The target was an HTH marR-type domain-containing protein from Lacticaseibacillus.

Target sequence: MGNATSDDHIELFGQLFATLAQGLMQNLSIEEIGLTPQQIMTLIMVYSHPGITMSNLAELMGTTAPQLTRTIAALEAQNFVKRVHNPDNRRQVLVMRTKAGDLVAEAHMRKVQTRINQRLSGLSATDHDQLNEAMQTAIHLFAKVGIVRMDSPHDSHPSN

Starting minibinder sequence: SDDDFFNSEKGFLAEAAEAIAEGRREGLTDEEIVERLKKGRVGRQLAYLALVFNPNPELADAFVNFVASWLVRQ

Predicted complex (target, then binder):
């Protein structure tokens, strides 16, 4: 076995994240009543990128403007998003969040988190504690050296 | 199909490996291949996973960049 060094820690994280992505994506099938997977993915991107332009959203989704327009029209018909013109550039269309869309996005994210937790149910309570401690230690150490910011929006954006 | 965004018979790693091999056959630099991965299905899947746990686009982008770069270096 080769020497374990700080350089090997980055290699281990790469291996961990890539294999986790493999395992999680392969068995992660979550249906939302009335929405296609494309519509759900688009809603999550809008939720996370408030006020994104239609142009940037199309690039982010890897789709064409006409195809995105159809997806956004379907979401808007259900009041999950809202298109508005940018007041500073009327040729730009922004995609805004709605309360109804936020509730759907948040419920979807909770369902995915619950499904992932269910995949971990084969671990003992001690295993879960160990995993949580390891993850918190890694986050703390990376935050300590400034590699990771884990502030919530409220914690990281002081009131003005 | 497009409606099967979350399921692939080959899996995430095989898709990434195929995309990387194609980029190398096309003569792309590692940086260009990383950008292609980030903008493709692999990158969108990584972003989705990050955003599900923390809907912070800056953090998601950093995660996607880290994993895509690591995959290309393999």
């Amino acid at each position: 076995m080769g020497n374990a060094t700080s350089d090997d820690h980055i290699e281990l994280f790469g291996q961990l994240f890539a294999t986790l992505a493999q395992g999680l994506m392969q068995n992660l099938s979550i249906e939302e009543i009335g929405l296609t997977p494309q519509q759900i993915m688009t809603l999550i991107m809008v939720y996370s990128h408030p006020g994104i332009t239609m142009s940037n959203l199309a690039e982010l989704m890897g789709t064409t403007a006409p195809q995105l327009t159809r997806t956004i029209a379907a979401l808007e018909a259900q009041n999950f998003v809202k298109r508005v013109h940018n007041p500073d550039n009327r040729r730009q269309v922004l995609v805004m969040r709605t309360k109804a869309g936020d509730l759907v996005a948040e419920a979807h994210m909770r369902k995915v988190q619950t499904r992932i937790n269910q995949r971990l149910s084969g671990l003992s309570a001690t295993d879960h504690d160990q995993l949580n401690e390891a993850m918190q230690t890694a986050i703390h150490l990376f935050a300590k050296v400034g590699i990771v910011r884990m502030d919530s929006p409220h914690d990281s954006h002081p009131s003005n | 199909s497009d409606d099967d965004f979350f399921n692939s018979e080959k899996g995430f790693l095989a898709e990434a490996a195929e995309a990387i091999a194609e980029g190398r056959r096309e003569g792309l630099t590692d940086e260009e291949i990383v950008e292609r991965l980030k903008k493709g299905r692999v990158g969108r899947q990584l972003a989705y996973l990050a955003l599900v746990f923390n809907p912070n686009p800056e953090l998601a982008d950093a995660f996607v960049n880290f994993v895509a770069s690591w995959l290309v270096r393999q």

All structures and binding outcomes described here were computed by prediction, not measured.

## Mutant 1: Asp2Ser

Asp2Ser vs. the starting design: equivalent in predicted binding. Neither side chain at this position, in the binder's N-terminal loop, kept in touch with the target, so the lost negative charge probably mattered little. The binder's Phe5 and Phe6 picked up contacts with target Met61 and Met41, respectively, without evident benefit. The starting design remained the current lead.

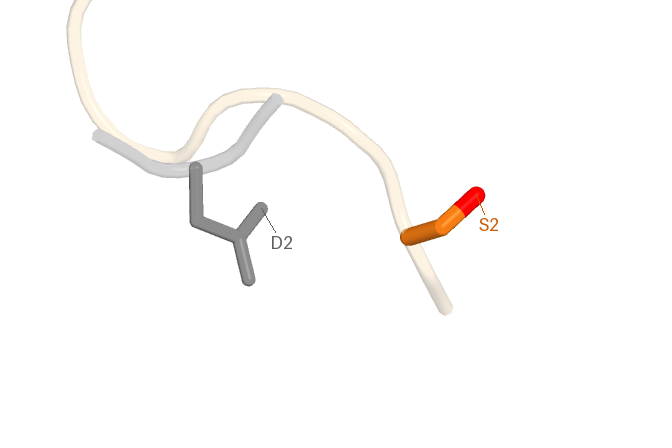
Asp2Ser, with the old binder overlaid on the new pose, the old side chain gray and the new one orange; target residues, blue in these close-ups, are too distant to appear. In every panel, a dashed line is a polar contact in that particular model; the discussion ignores those that don't recur across predictions.

## Mutant 2: Val52Ile

With Val52Ile, predicted binding held. In the binder's third helix, valine lay against target Met109 and Val112, and its backbone hydrogen-bonded to target Gln113. Isoleucine did the same, suggesting that the site had room for an extra carbon but no use for it. Valine stayed.

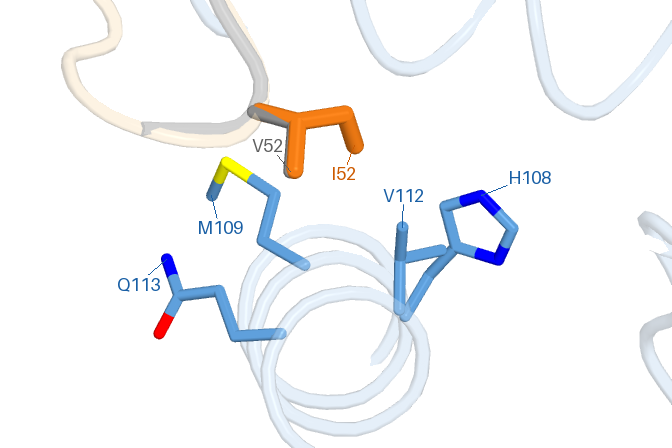
Val52Ile beside target His108, Met109, Val112 and Gln113.

## Mutant 3: Phe66Ala

In silico, the Phe66Ala mutant's affinity declined relative to the current lead. The ring, on the binder's fourth helix, had covered target Ile10, Phe13, Gly14 and Phe17. Alanine gave these up and met target Phe142 instead, while the binder's Trp70 lost its hydrogen bond to target Glu11. Glycine leaves an opening on a helix surface, and a large ring probably filled this nonpolar patch as a methyl group could not. Phenylalanine was retained.

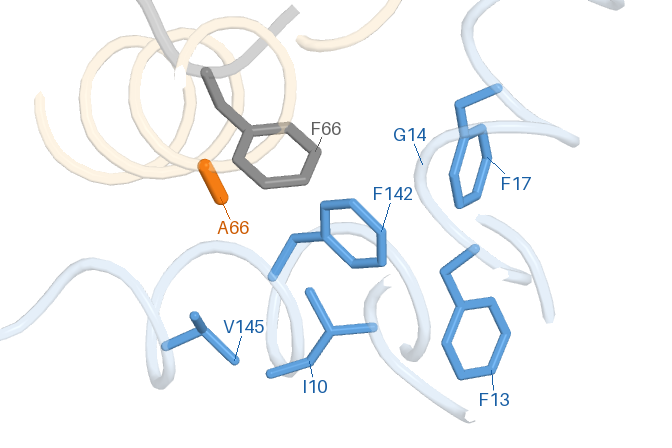
Phe66Ala with target Ile10, Phe13, Gly14, Phe17, Phe142 and Val145.

## Mutant 4: Asp2Tyr

Summary for Asp2Tyr: a predicted setback. Like aspartate, tyrosine had no lasting partner on the target. Far along the binder chain, Trp70 stopped resting against target Glu11, but the contacts offered no clear link between that loss and the replacement. The mutant was dropped.

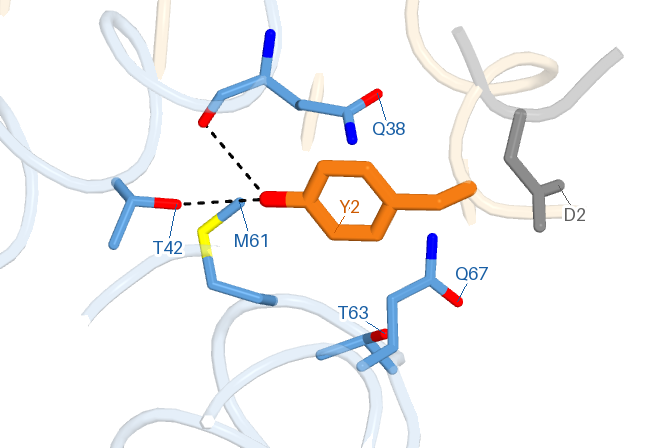
Asp2Tyr, with the old binder overlaid on the new pose, near target Gln38, Thr42, Met61, Thr63 and Gln67.

## Mutant 5: Asn7Lys

Asn7Lys vs. the current lead: stronger predicted binding. Asparagine, in the binder's N-terminal loop, had only grazed target Met25 and Gln26, and lysine formed no persistent contact. Its neighbors did: binder Phe5 gained target Gln38 and Met61, and binder Phe6 gained target Met41, although binder Leu51 let go of target Met45.

The benefit may have come indirectly from a better-seated loop, but similar gains had not helped Asp2Ser, so that explanation was uncertain. This mutant became the current lead.

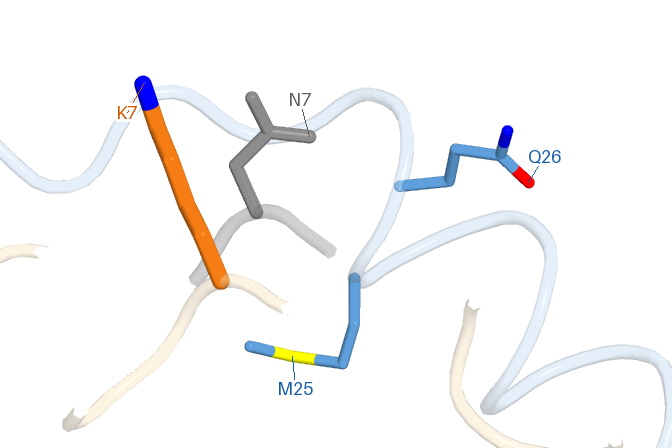
Asn7Lys near target Met25 and Gln26.

## Mutant 6: Asp2Ser

When Asp2Ser was tried on the Lys7 background, modelled binding held. In the current lead, the binder's Asp2 now rested against target Thr36 and Pro37. Serine surrendered that contact at no apparent cost, which suggested it was incidental. The replacement was not adopted.

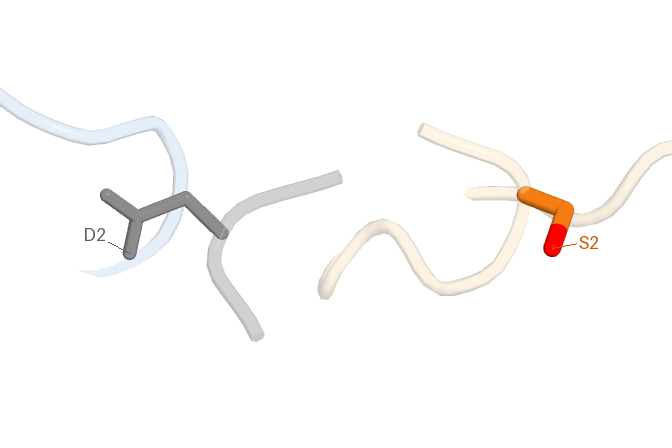
Asp2Ser, with the old binder overlaid on the new pose and no target residue near enough to show.

## Mutant 7: Tyr48Gln

The Tyr48Gln mutant's computed affinity fell far below that of the current lead. Tyrosine, on the binder's third helix, had sat among target Met25, Ile30, Met41 and Ile44 while hydrogen-bonding to target His108. Glutamine reached only target Met41 and Met45 and lacked that bond. The pose shifted, with binder Phe5 leaving target Gln38 and Met61, and binder Leu51 trading target Ile44 for Met45.

Tyrosine appeared to anchor the binder by combining a broad ring for the nonpolar pocket with a hydroxyl suited to the histidine. A smaller, flexible amide was a poor substitute, and tyrosine stayed.

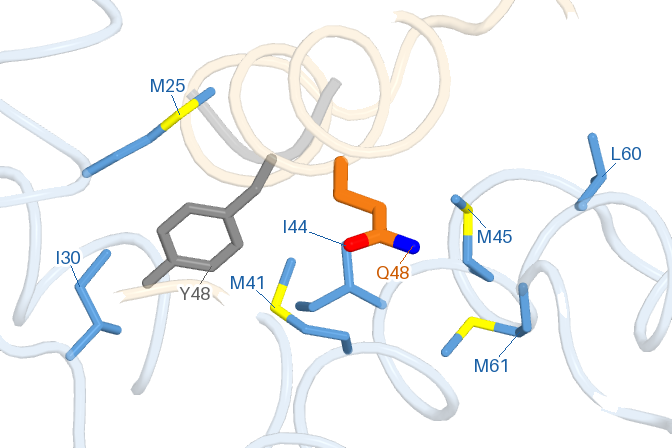
Tyr48Gln among target Met25, Ile30, Met41, Ile44, Met45, Leu60 and Met61.

## Mutant 8: Phe53Ala

Summary for Phe53Ala: a neutral change in predicted binding. The ring, on the binder's third helix, had leaned on target Gln113 and Ile116, whereas alanine merely brushed Gln113. Unlike the binder's Phe66, this phenylalanine seemed to contribute little despite touching the target. The current lead was unchanged.

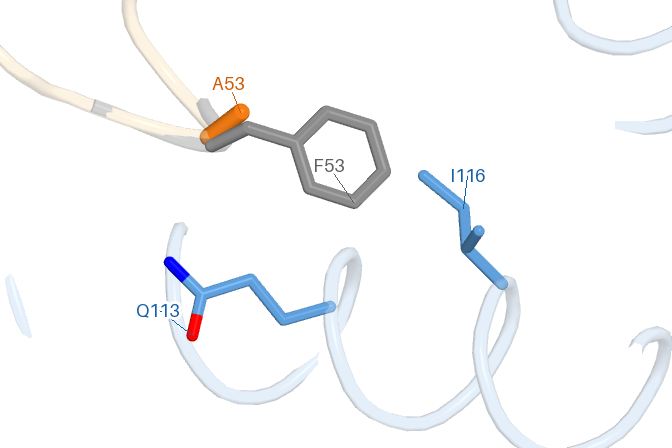
Phe53Ala beside target Gln113 and Ile116.

## Mutant 9: Asp2Gly

Asp2Gly vs. the current lead: equivalent, as modelled. Removing the side chain ended the binder's contact with target Thr36 and Pro37, just as serine had. This supported the view that the loop did not depend on that contact. Aspartate was left in place.

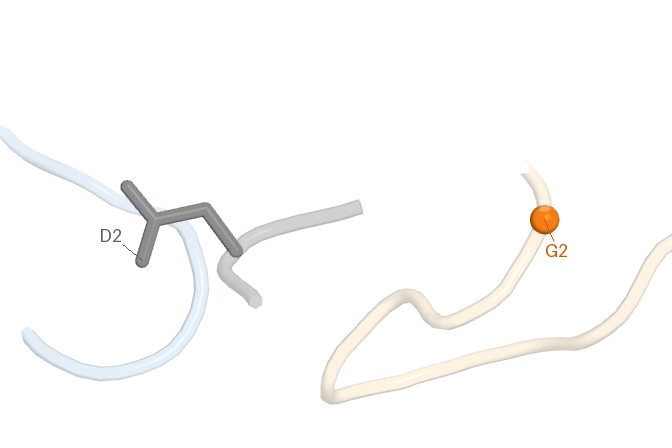
Asp2Gly, with the old binder overlaid on the new pose and no target residue within drawing range.

## Mutant 10: Phe12Leu

With Phe12Leu, predicted binding improved. Phenylalanine, in the binder's first helix, had touched target Ala18, Ala21 and Gln22. Leucine lost Ala18 but kept the other contacts and the backbone hydrogen bond to Gln22. Elsewhere, binder Lys39 formed a salt bridge with target Glu59.

A more compact hydrophobic side chain may have fitted more easily against this alanine-bearing stretch of target helix, though its effect could not be separated from that of the salt bridge. The mutant became the current lead, carrying Asn7Lys/Phe12Leu.

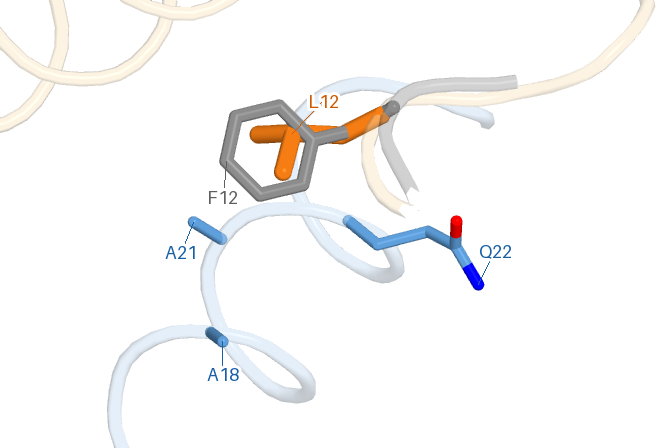
Phe12Leu against target Ala18, Ala21 and Gln22.

## Mutant 11: Val52Ile

In silico, the Val52Ile mutant's affinity was on par with the current lead, as on the earlier background. Either branched side chain met target Met109 and Val112. The hydrogen bond to target Gln113 also persisted, as was reasonable for a bond made by the binder's backbone. Valine was again kept.

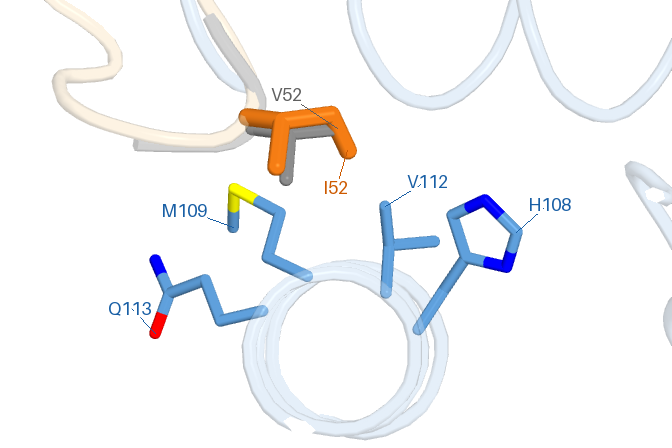
Val52Ile with target His108, Met109, Val112 and Gln113.

## Mutant 12: Arg73Ile

Summary for Arg73Ile: a large predicted setback. Arginine, at the end of the binder's fourth helix, had no regular contact with the target, yet the isoleucine mutant could not be placed reliably in a complex at all. The contacts did not explain this. Losing a positive charge near target Glu11, or putting a beta-branched hydrophobic residue at the helix end, were only possibilities. Arginine stayed.

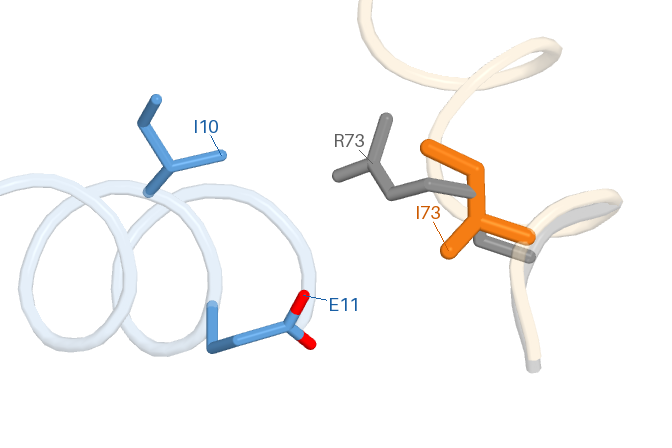
Arg73Ile, with the mutant overlaid on the earlier design's pose, near target Ile10 and Glu11.

## Mutant 13: Leu51Lys

Leu51Lys vs. the current lead: weaker predicted binding. Leucine, on the binder's third helix, had rested on target Ile44. Lysine extended to target Met45 and Ser48 as well, and the backbone of binder Pro55 gained a hydrogen bond to that serine. However, binder Val52 lost target Met109, and binder Phe53 lost target Gln113.

The wider reach probably did not repay placing a charge on a largely nonpolar surface and disturbing the neighboring residues. Leucine was retained.

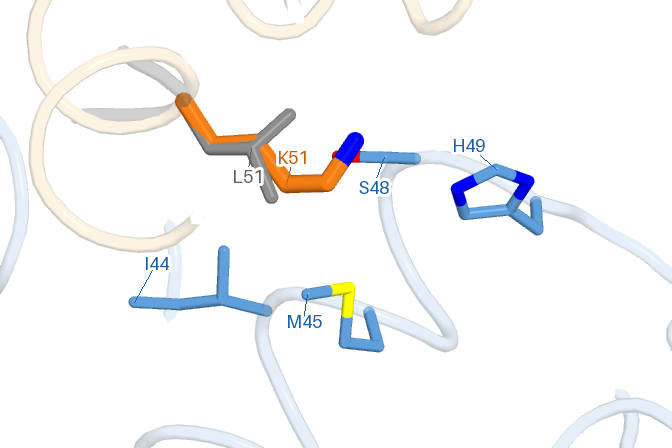
Leu51Lys beside target Ile44, Met45, Ser48 and His49.

## Mutant 14: Phe6Met

With Phe6Met, computed binding improved. In the binder's N-terminal loop, phenylalanine had contacted target Met25, Ile30, Pro37 and Met41. Methionine kept all but Met25, which the binder's Lys7 now lay against instead. A flexible nonpolar chain may have suited this patch better than a rigid ring while making room for the lysine. The replacement joined Asn7Lys/Phe12Leu in the current lead.

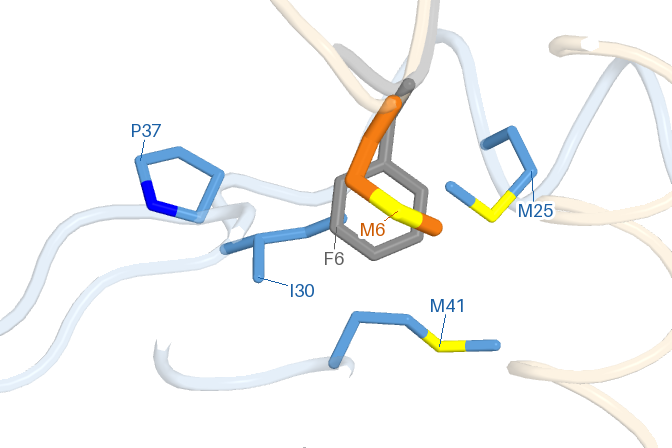
Phe6Met among target Met25, Ile30, Pro37 and Met41.

## Mutant 15: Arg44Lys

The Arg44Lys mutant's modelled affinity declined sharply relative to the current lead. Arginine, on the binder's third helix, had hydrogen-bonded to the backbone of target Met61. Lysine only skimmed target Met41 and Met61. The binder's loop also rearranged: its Phe5 exchanged target Gln38 and Met61 for Pro37, and its Met6 lost target Ile30.

Since both side chains are positive, arginine's reach and hydrogen-bonding geometry probably mattered more than charge alone. It was kept.

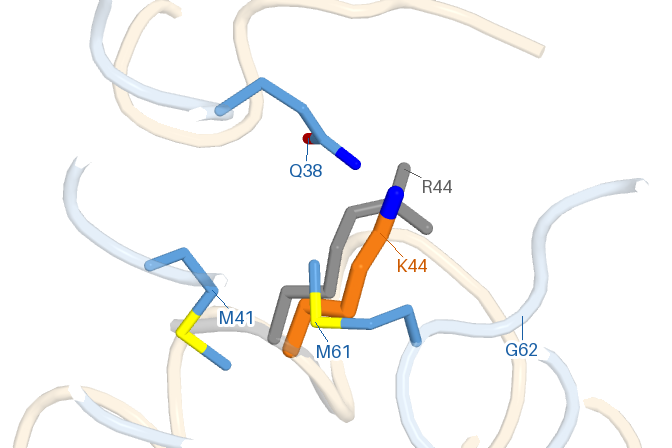
Arg44Lys near target Gln38, Met41, Met61 and Gly62.

## Mutant 16: Leu46His

Summary for Leu46His: a large setback in predicted binding. Leucine, also on the third helix, had made only glancing contact with target Ala21. Histidine sat more firmly against it, but binder Phe5 lost target Gln38, and binder Met6 lost target Ile30 and Met41. With so little target contact, leucine may have served mainly to support the binder's own fold, a role that a polar ring would fill poorly. The mutant was discarded.

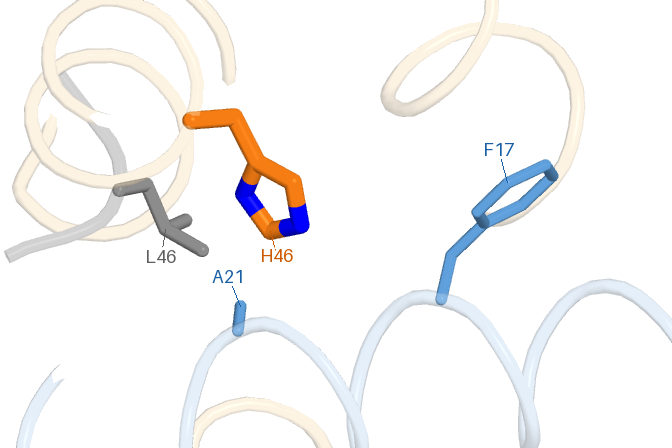
Leu46His beside target Phe17 and Ala21.

## The resulting design

The best design overall was the Phe6Met/Asn7Lys/Phe12Leu mutant, predicted to bind far better than the starting design and with a confidently modelled interface. In that complex, the binder's Lys7 hydrogen-bonded to the backbones of target Met25 and Leu28, contacts not seen when it was introduced.

Final sequence: SDDDFMKSEKGLLAEAAEAIAEGRREGLTDEEIVERLKKGRVGRQLAYLALVFNPNPELADAFVNFVASWLVRQ

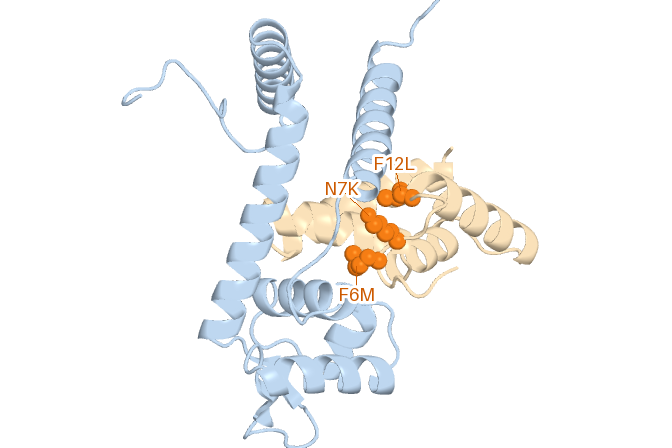
The whole final complex, with the target pale blue, the binder pale orange and the side chains that differ from the start as orange spheres.

## What the target wanted

The predictions favored a largely nonpolar interface secured by well-placed hydrogen bonds. On the binder, they called for tyrosine at 48, filling the pocket around target Met41 and reaching His108; arginine at 44, for the backbone of target Met61; and a large ring at 66, over target Gly14 and Phe17. Binder Leu13, Leu49, Phe63 and Trp70 also lined the interface but were never varied.

Toward the binder's N-terminus, the predictions preferred methionine at 6 and leucine at 12 to phenylalanine, and lysine at 7 to asparagine. They tolerated valine or isoleucine at 52, alanine at 53, and serine or glycine at 2.

They disfavored shrinking the side chains at binder positions 48 and 66, swapping Arg44 for lysine, and putting polar or charged groups in place of Leu46 or Leu51. Tyrosine at 2 and isoleucine at 73 were also predicted to weaken binding, so a lack of target contact did not make a position safe to change.